# Nanobody substitutions against a carrier domain-containing protein

Target, a carrier domain-containing protein: MKKGEILAELKKAIYEVQDLSGEKYFEINEHTIPIGNLPGFDSFRVLETLFIVSTALGLEIEDDINLFISPDENRALQLHEISDRIYKQIK

Starting nanobody, numbered sequentially along the chain: QVQLVESGGGSVQAGGSLRLSCAASGSISSNYVMGWFRQAPGKEREGVAALLAGTGRTYYADSVKGRFTVSLDNAKNTVYLQMNSLKPEDTALYYCAAKGYSRGGAYTISSYNYWGQGTQVTVSA

The predicted pose of the binder on its target:
């Protein structure tokens, strides 16, 4: 499993989640911060996103909000950071 | 707590169709994932299809895409699996299952909390 594969699937999953909102599409890149910067992206959207990525990659990703927020730094994470945390969880 | 009961299994000739039903004893929450799995003799149980109750989004294993359709009737608390163009390799015990949004994806068997007892589908050449 390459780290780049996780990031790619994460982007796809977030686009799918945006489709469900009926809202204007926002561009998703490696610096995107889903919690706080994408309208309507709450804890339920986190769970949906992780489910989609898990299904696509055949993984068992923890349904943990702390993949999207750093409690130690009290900040929401960028996609590349989220991807790194997922990679560490599954290695 | 949800109890699941499958029905609609049976024997058909290749090319035939069957519709499986999975009746739930309680309300299917919008947070539930409803899955269909199957296990052929001597094989591991495998994911076939899944439906996200809250959004209606569906997922299919490559081996059944275009032939099987999963759906939900909220009024009846029943999930269906419409199986068309059946092949002998579709012969299996078919299980309905449910989970919340927990770790794993649509086909992660260990993540499903509720299981039916299964209904047999036999497809003859």
């Amino acid at each position: 499993m390459k780290k780049g594969e996780i990031l790619a699937e994460l982007k796809k999953a977030i686009y799918e989640v945006q489709d469900l909102s009926g809202e204007k599409y926002f561009e998703i890149n490696e610096h995107t911060i889903p919690i706080g910067n994408l309208p309507g992206f709450d804890s339920f959207r986190v769970l949906e996103t992780l489910f989609i990525v898990s299904t696509a990659l055949g993984l068992e990703i923890e349904d943990d909000i702390n993949l999207f927020i750093s409690p130690d730094e009290n900040r929401a994470l960028q996609l590349h950071e989220i991807s790194d945390r997922i990679y560490k969880q599954i290695k | 707590q949800v109890q699941l009961v499958e029905s609609g299994g049976g024997s058909v000739q290749a090319g035939g169709s069957l519709r499986l039903s999975c009746a739930a004893s309680g309300s299917i929450s919008s947070n539930y994932v409803m899955g269909w799995f199957r296990q052929a003799p001597g094989k591991e149980r495998e994911g076939v299809a899944a439906l996200l109750a809250g959004t209606g989004r569906t997922y299919y294993a490559d081996s059944v895409k275009g032939r099987f359709t999963v759906s939900l009737d909220n009024a009846k608390n029943t999930v269906y699996l419409q199986m068309n163009s059946l092949k002998p390799e579709d012969t299996a015990l078919y299980y309905c299952a449910a989970k919340g949004y927990s770790r794993g994806g649509a086909y992660t068997i260990s993540s499903y909390n509720y299981w039916g007892q299964g209904t047999q589908v036999t497809v003859s050449a």

All structures and binding effects described here were predicted by computation, and none was measured.

## T55G + K99Y + R103S + S110D

The T55G + K99Y + R103S + S110D candidate was classed as strongly affinity-reducing in the prediction, and the starting design stayed. No reliable pose emerged. Originally, binder Thr55 in CDR2 lay against target Leu20, while in CDR3 Lys99 touched target Phe51 and Arg103 formed a salt bridge with target Glu62. Glycine and serine offer less to pack with, and Asp110 added negative charge near target Glu60, but no single cause could be separated.

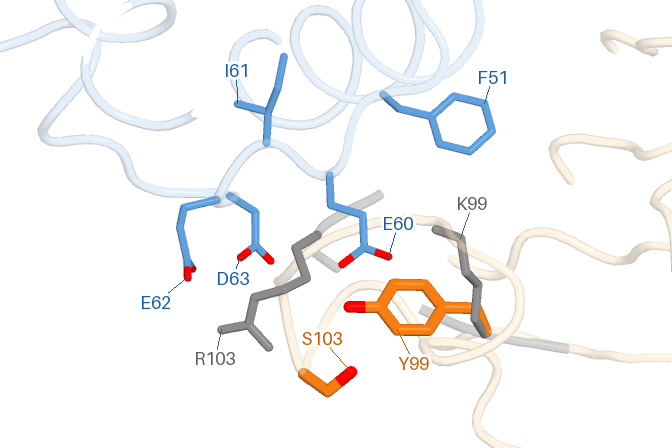
R103S and K99Y near target Phe51 and Glu62, with old side chains gray, new ones orange and target residues blue. In every panel, a dashed line is a polar contact in that particular model; the text goes by what most predictions agree on, which may be fewer bonds.

## L52I + Y59N + Y101W + A106L

With L52I + Y59N + Y101W + A106L, the modelled complex weakened sharply and had no convincing pose, so the starting design remained. Binder Leu52, Tyr59, Tyr101 and Ala106 had all rested on target Phe51. Reshaping them together probably spoiled the fit around that ring.

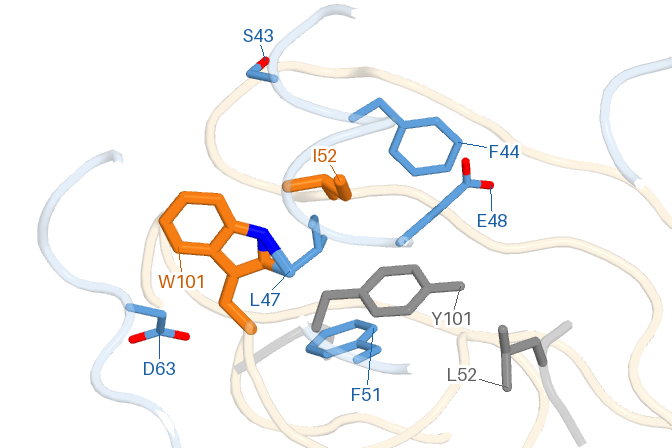
Y101W and L52I beside target Phe44, Leu47 and Phe51.

## N31I + T55V + R57K + R103Q

N31I + T55V + R57K + R103Q looked like an improvement in the prediction and became the best design so far. Binder Val55 kept the contact with target Leu20 and added packing and a backbone hydrogen bond to Glu48. Replacing threonine's hydroxyl with a methyl plausibly suited the neighboring leucine. Binder Lys57 preserved the salt bridge to target Glu16 and also lay against Leu20 and Ile52.

Binder Gln103 traded its predecessor's salt bridge for packing along target Glu60, Ile61 and Glu62. In CDR1, Ile31 made no lasting contact, but Tyr32 picked up target Phe44, while binder Tyr101 let go of Phe44 and Phe51. The gain belonged to the whole set.

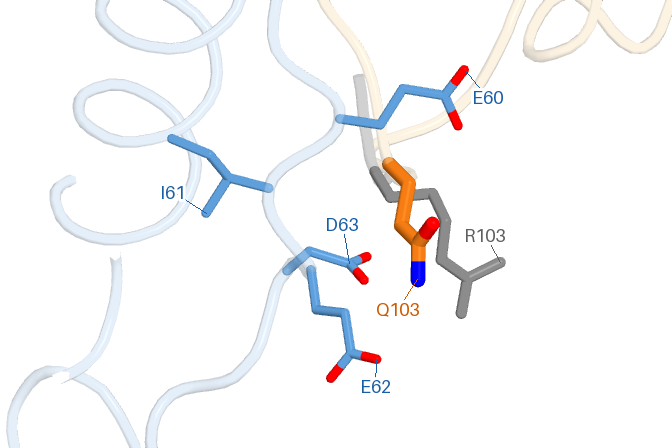
R103Q beside target Glu60, Ile61 and Glu62.

## L52F + G54L + Y101H + G104A

The predicted effect of L52F + G54L + Y101H + G104A was very detrimental, and the set was dropped. Binder Leu52 had nestled against target Glu48, Phe51 and Ile52, Tyr101 had touched Leu47, and both glycines had skimmed the surface. Added bulk may have crowded the interface, though there was no trustworthy pose to check.

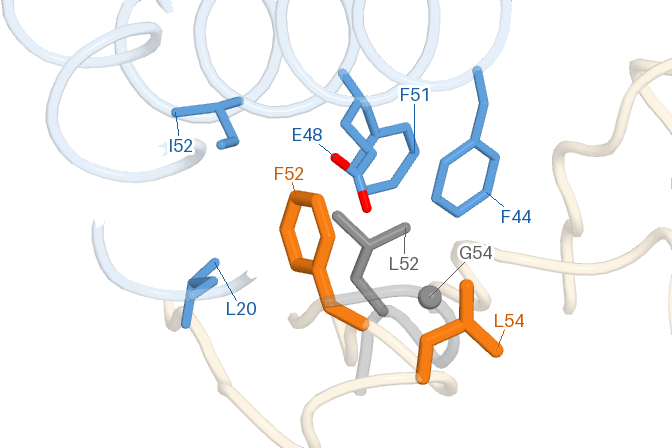
L52F and G54L near target Glu48, Phe51 and Ile52.

## L52Y + Y59F + Y101L + A106R

L52Y + Y59F + Y101L + A106R was expected to bind far less tightly than the best design so far and was discarded, with no dependable pose. Binder Tyr59 and Ala106 had both contacted target Phe51 and Thr55, with the alanine's backbone hydrogen-bonded to that threonine. A long arginine there, or a ring at binder position 52, may not have fitted.

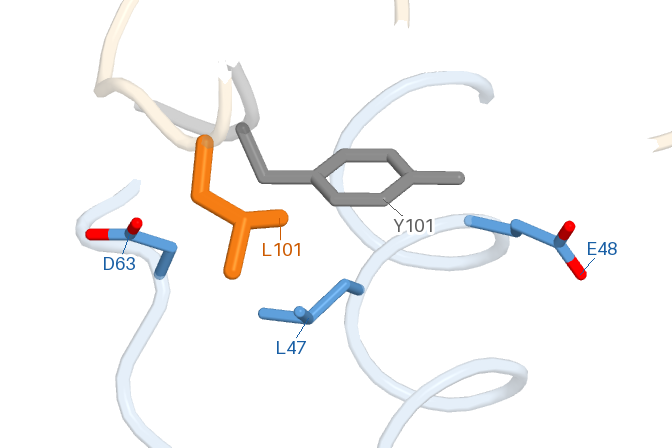
Y101L near target Leu47, Glu48 and Asp63.

## K57S + K99R + Q103L + A106S

K57S + K99R + Q103L + A106S was predicted to be a much worse binder and was not kept. Its placement was unresolved. Serine could not reproduce the salt bridge from binder Lys57 to target Glu16, a likely cost, but the other substitutions also altered residues touching target Phe51 and the Glu60 to Glu62 loop.

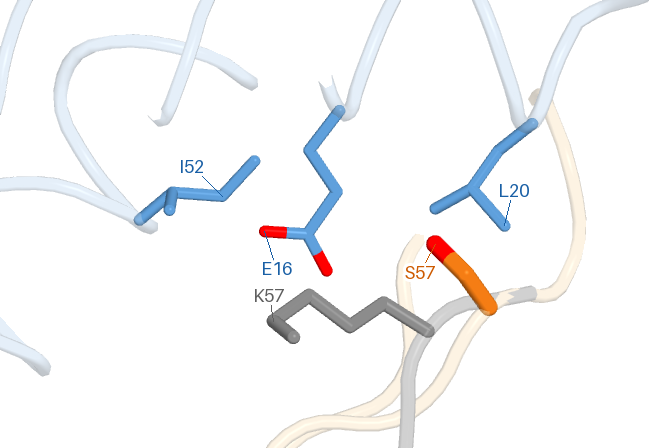
K57S beside target Glu16, Leu20 and Ile52.

## Y101F + S102T + G104M + T108S

Y101F + S102T + G104M + T108S came out as roughly affinity-neutral in the prediction, leaving the best design so far unchanged. The pose shifted. Binder Phe101 kept target Leu47 and added Phe44, and the backbone of binder Gly54 bonded to target Glu48. However, Thr102, Met104 and Ser108 found no steady partners, and the binder lost packing on target Glu60 and Glu62, as well as between its Ala106 and target Phe51. Gains and losses apparently cancelled.

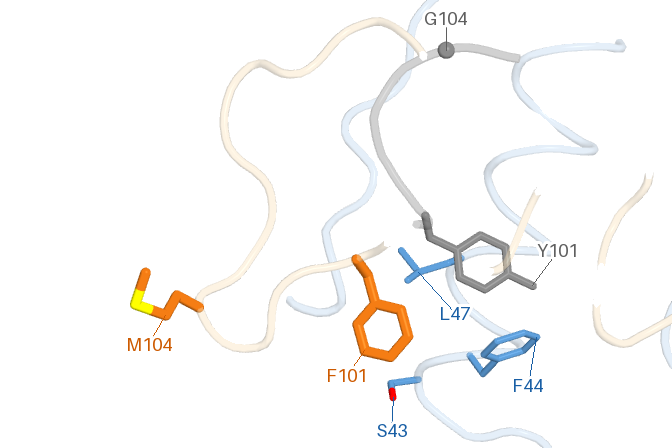
Y101F and G104M, with target Ser43, Phe44 and Leu47.

## G105P

Owing to G105P, the modelled complex strengthened, and the proline was carried forward. Binder Gly105 in CDR3 had only grazed the target, whereas Pro105 packed against target Ser54, Gly58, Leu59 and Glu60, where a helix runs into a loop. The ring presumably supplied contact surface while stiffening CDR3.

Elsewhere, binder Tyr32 and Gly54 engaged target Glu48, and Val55 reached Arg45. Binder Tyr101 left target Leu47, and Gln103 and Thr108 left Glu60, so those contacts seemed dispensable.

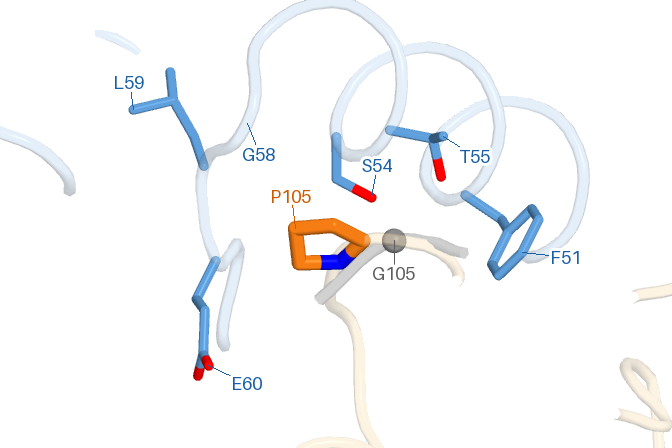
G105P beside target Ser54, Gly58, Leu59 and Glu60.

## Y32F + K57R + Y101R + Y107F

Y32F + K57R + Y101R + Y107F looked like a step forward in the prediction and became the best design so far. Binder Phe32 covered the same target residues as the tyrosine had (Phe44, Leu47, Glu48 and Phe51), and losing the hydroxyl may have suited this largely nonpolar patch. Arg57 kept the lysine's contacts, while positions 101 and 107 had no persistent contact before or after.

Binder Ser102 gained packing on target Leu47 and a hydrogen bond to Asp63, but Gly54, Val55 and Lys99 lost their respective contacts with Glu48, Arg45 and Phe51. These exchanges did not clearly explain the gain.

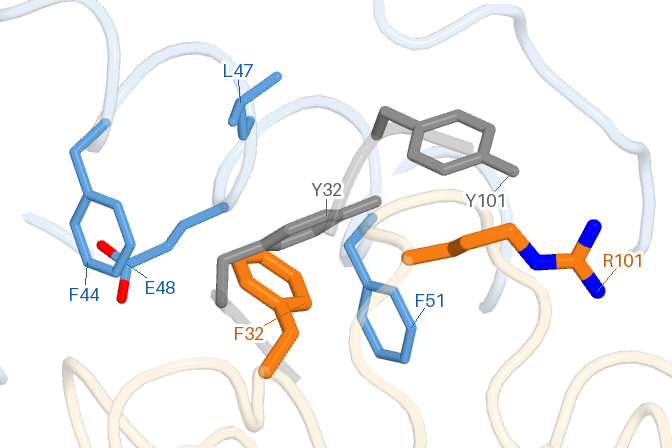
Y32F and Y101R, with target Phe44, Leu47, Glu48 and Phe51.

## V55S + R57S + Q103L + P105G

The computed effect of V55S + R57S + Q103L + P105G was strongly unfavorable, and none was retained. Binder Ser55 held target Leu20 but lost Glu48, Ser57 lost the Glu16 salt bridge, and Gly105 gave up the proline's packing. Binder Leu103 spread along target Ile61 to Asp64 but could not make the glutamine's hydrogen bond to Glu62. New contacts from binder Lys99, Arg101 and Thr108 evidently did not compensate.

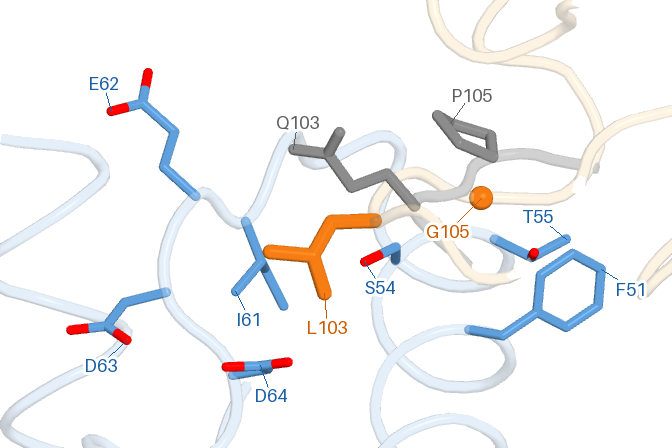
Q103L and P105G near target Ser54, Thr55, Glu62 and Asp63.

## L52M + S102I + G104Q + P105W

L52M + S102I + G104Q + P105W was expected to bind much more weakly than the best design so far and was set aside. It yielded no credible pose. Isoleucine removed the binder hydroxyl at position 102, previously hydrogen-bonded to target Asp63. Glutamine and tryptophan may also have distorted the turn where binder Gly104 bonded to target Ser54 and Pro105 packed alongside.

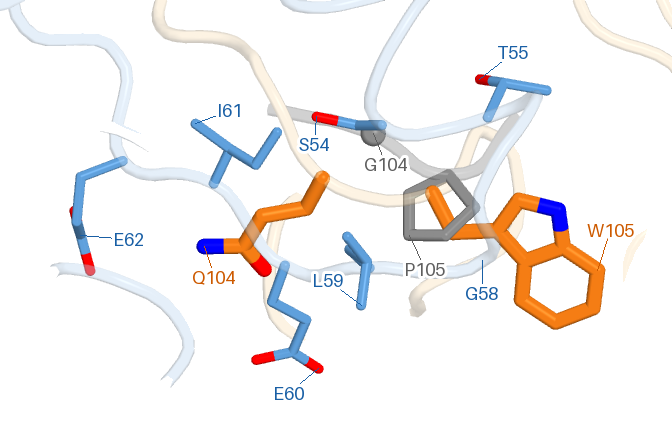
P105W and G104Q near target Ser54, Leu59 and Glu60.

## F32D + V33T + G54S + V55L

F32D + V33T + G54S + V55L was a far poorer binder in the prediction, lacked a settled pose and was dropped. Binder Phe32 and Val33 had presented nonpolar side chains to target Phe51. Making both polar, with an aspartate close to target Glu48, was a plausible cause, although the CDR2 substitutions could have contributed.

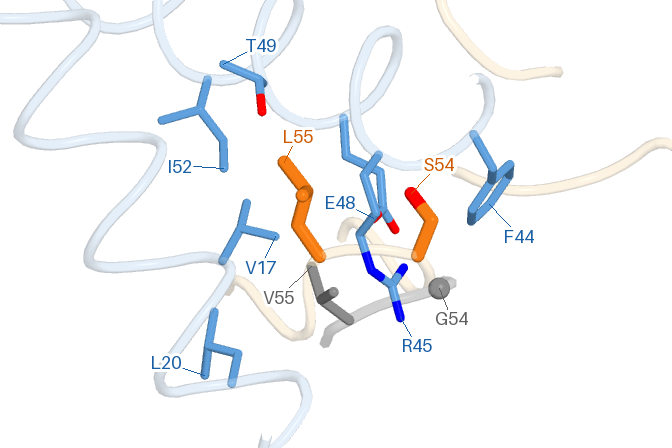
V55L and G54S near target Leu20, Arg45 and Glu48.

## R57S

R57S alone was predicted to be strongly affinity-reducing, so the arginine stayed. Binder Ser57 still hydrogen-bonded to target Glu16, but the salt bridge and the packing on Glu16, Leu20 and Ile52 disappeared. Since lysine had also served here, the position appeared to need a long, positive side chain, which can lie across nonpolar residues and still reach the carboxylate.

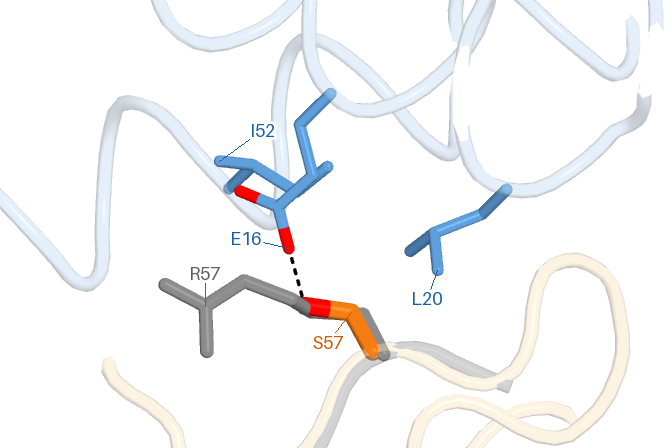
R57S beside target Glu16, Leu20 and Ile52.

## L52E + V55P + Y59T + P105T

With L52E + V55P + Y59T + P105T, the modelled complex weakened greatly, and the best design so far stood. No pose could be trusted. Binder Glu52 put negative charge where leucine had touched target Glu48 and Phe51, proline may have bent the backbone that bonded to Glu48, and the threonines replaced rings that had packed on the target.

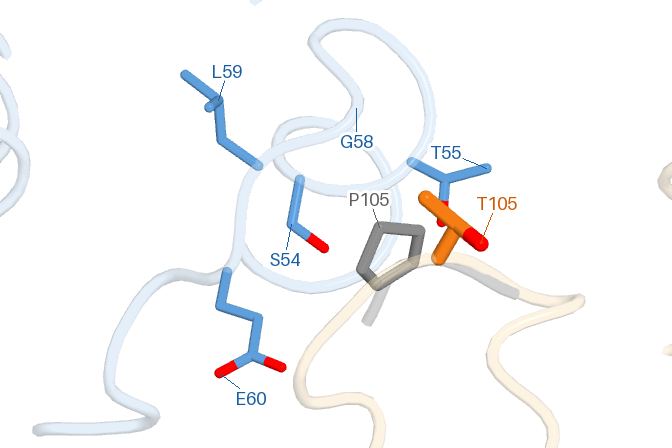
P105T near target Ser54, Gly58, Leu59 and Glu60.

## L52Y + G54D + V55L + Y59H

L52Y + G54D + V55L + Y59H looked like a large step backward in the prediction and was not adopted. Again the pose was uncertain. Binder Leu52, Gly54 and Val55 had all sat by target Glu48, so crowding and charge repulsion were both possible. Every candidate that replaced Leu52 fared badly, but none changed it alone.

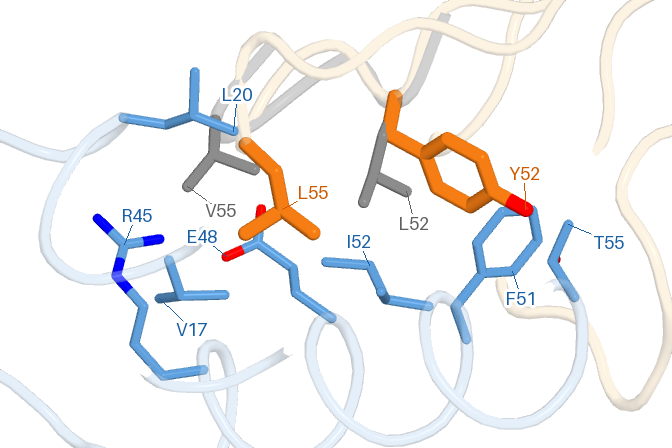
V55L and L52Y near target Leu20, Glu48, Phe51 and Ile52.

## V55F

The predicted effect of V55F was severely detrimental, and valine was kept. Binder Phe55 still touched target Leu20 and Glu48 and now reached Val17 and Arg45, but the backbone hydrogen bond to Glu48 was gone. Binder Leu52 lost target Glu48 and Ile52, and Arg57 lost Ile52 too. The larger ring seemed to prop CDR2 away from the helix.

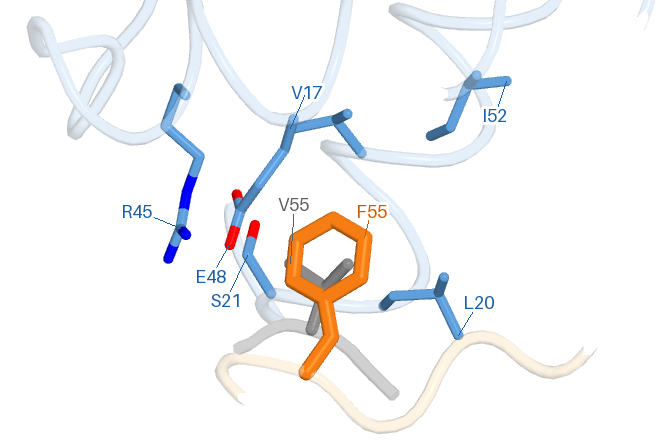
V55F among target Val17, Leu20, Arg45 and Glu48.

## F32Y + V55S + Q103R + F107Y

F32Y + V55S + Q103R + F107Y was expected to bind far less tightly than the best design so far, had no reliable pose and was rejected. Binder Tyr32, Arg103 and Tyr107 had all appeared in well-placed earlier designs. That cast suspicion on serine replacing Val55 against target Leu20 and Glu48, though it was never tested alone.

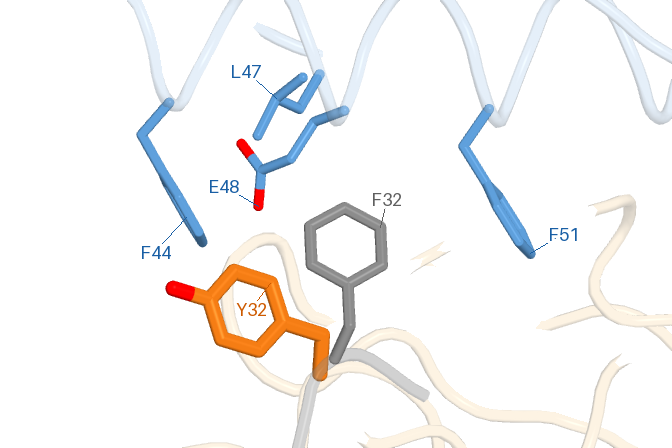
F32Y beside target Phe44, Leu47, Glu48 and Phe51.

## The final design and what the predictions favor

The best design overall carried N31I + Y32F + T55V + Y101R + R103Q + G105P + Y107F, with Arg57 restored. It was predicted to bind far better than the start, with moderate confidence in its interface.

Final sequence: QVQLVESGGGSVQAGGSLRLSCAASGSISSIFVMGWFRQAPGKEREGVAALLAGVGRTYYADSVKGRFTVSLDNAKNTVYLQMNSLKPEDTALYYCAAKGRSQGPAFTISSYNYWGQGTQVTVSA

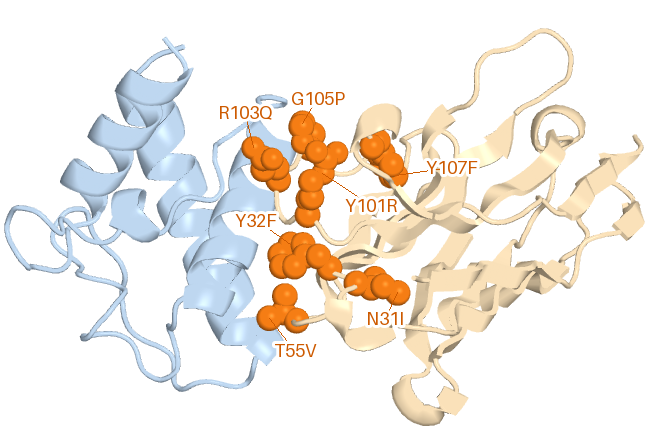
The final complex, with the target pale blue, the binder pale orange and side chains that differ from the start as orange spheres.

The predictions favored a largely nonpolar cover for target Phe51 and its helical neighbors: an aromatic ring at binder position 32, supported by Val33, Leu52, Tyr59 and a small Ala106. Toward the edges, they favored a compact valine at binder position 55, a long, positive side chain at 57 for target Glu16, and proline at 105 against the target loop. Binder Ser102, Gln103 and the Gly104 backbone supplied hydrogen bonds to target Asp63, Glu62 and Ser54.

The clearest things to avoid, each isolated by a single substitution, were a bulky ring at binder position 55, a short neutral side chain at 57 and glycine in place of Pro105. Acidic residues near target Glu48 and wholesale changes around Phe51 also fared poorly in the predictions, though only in combinations.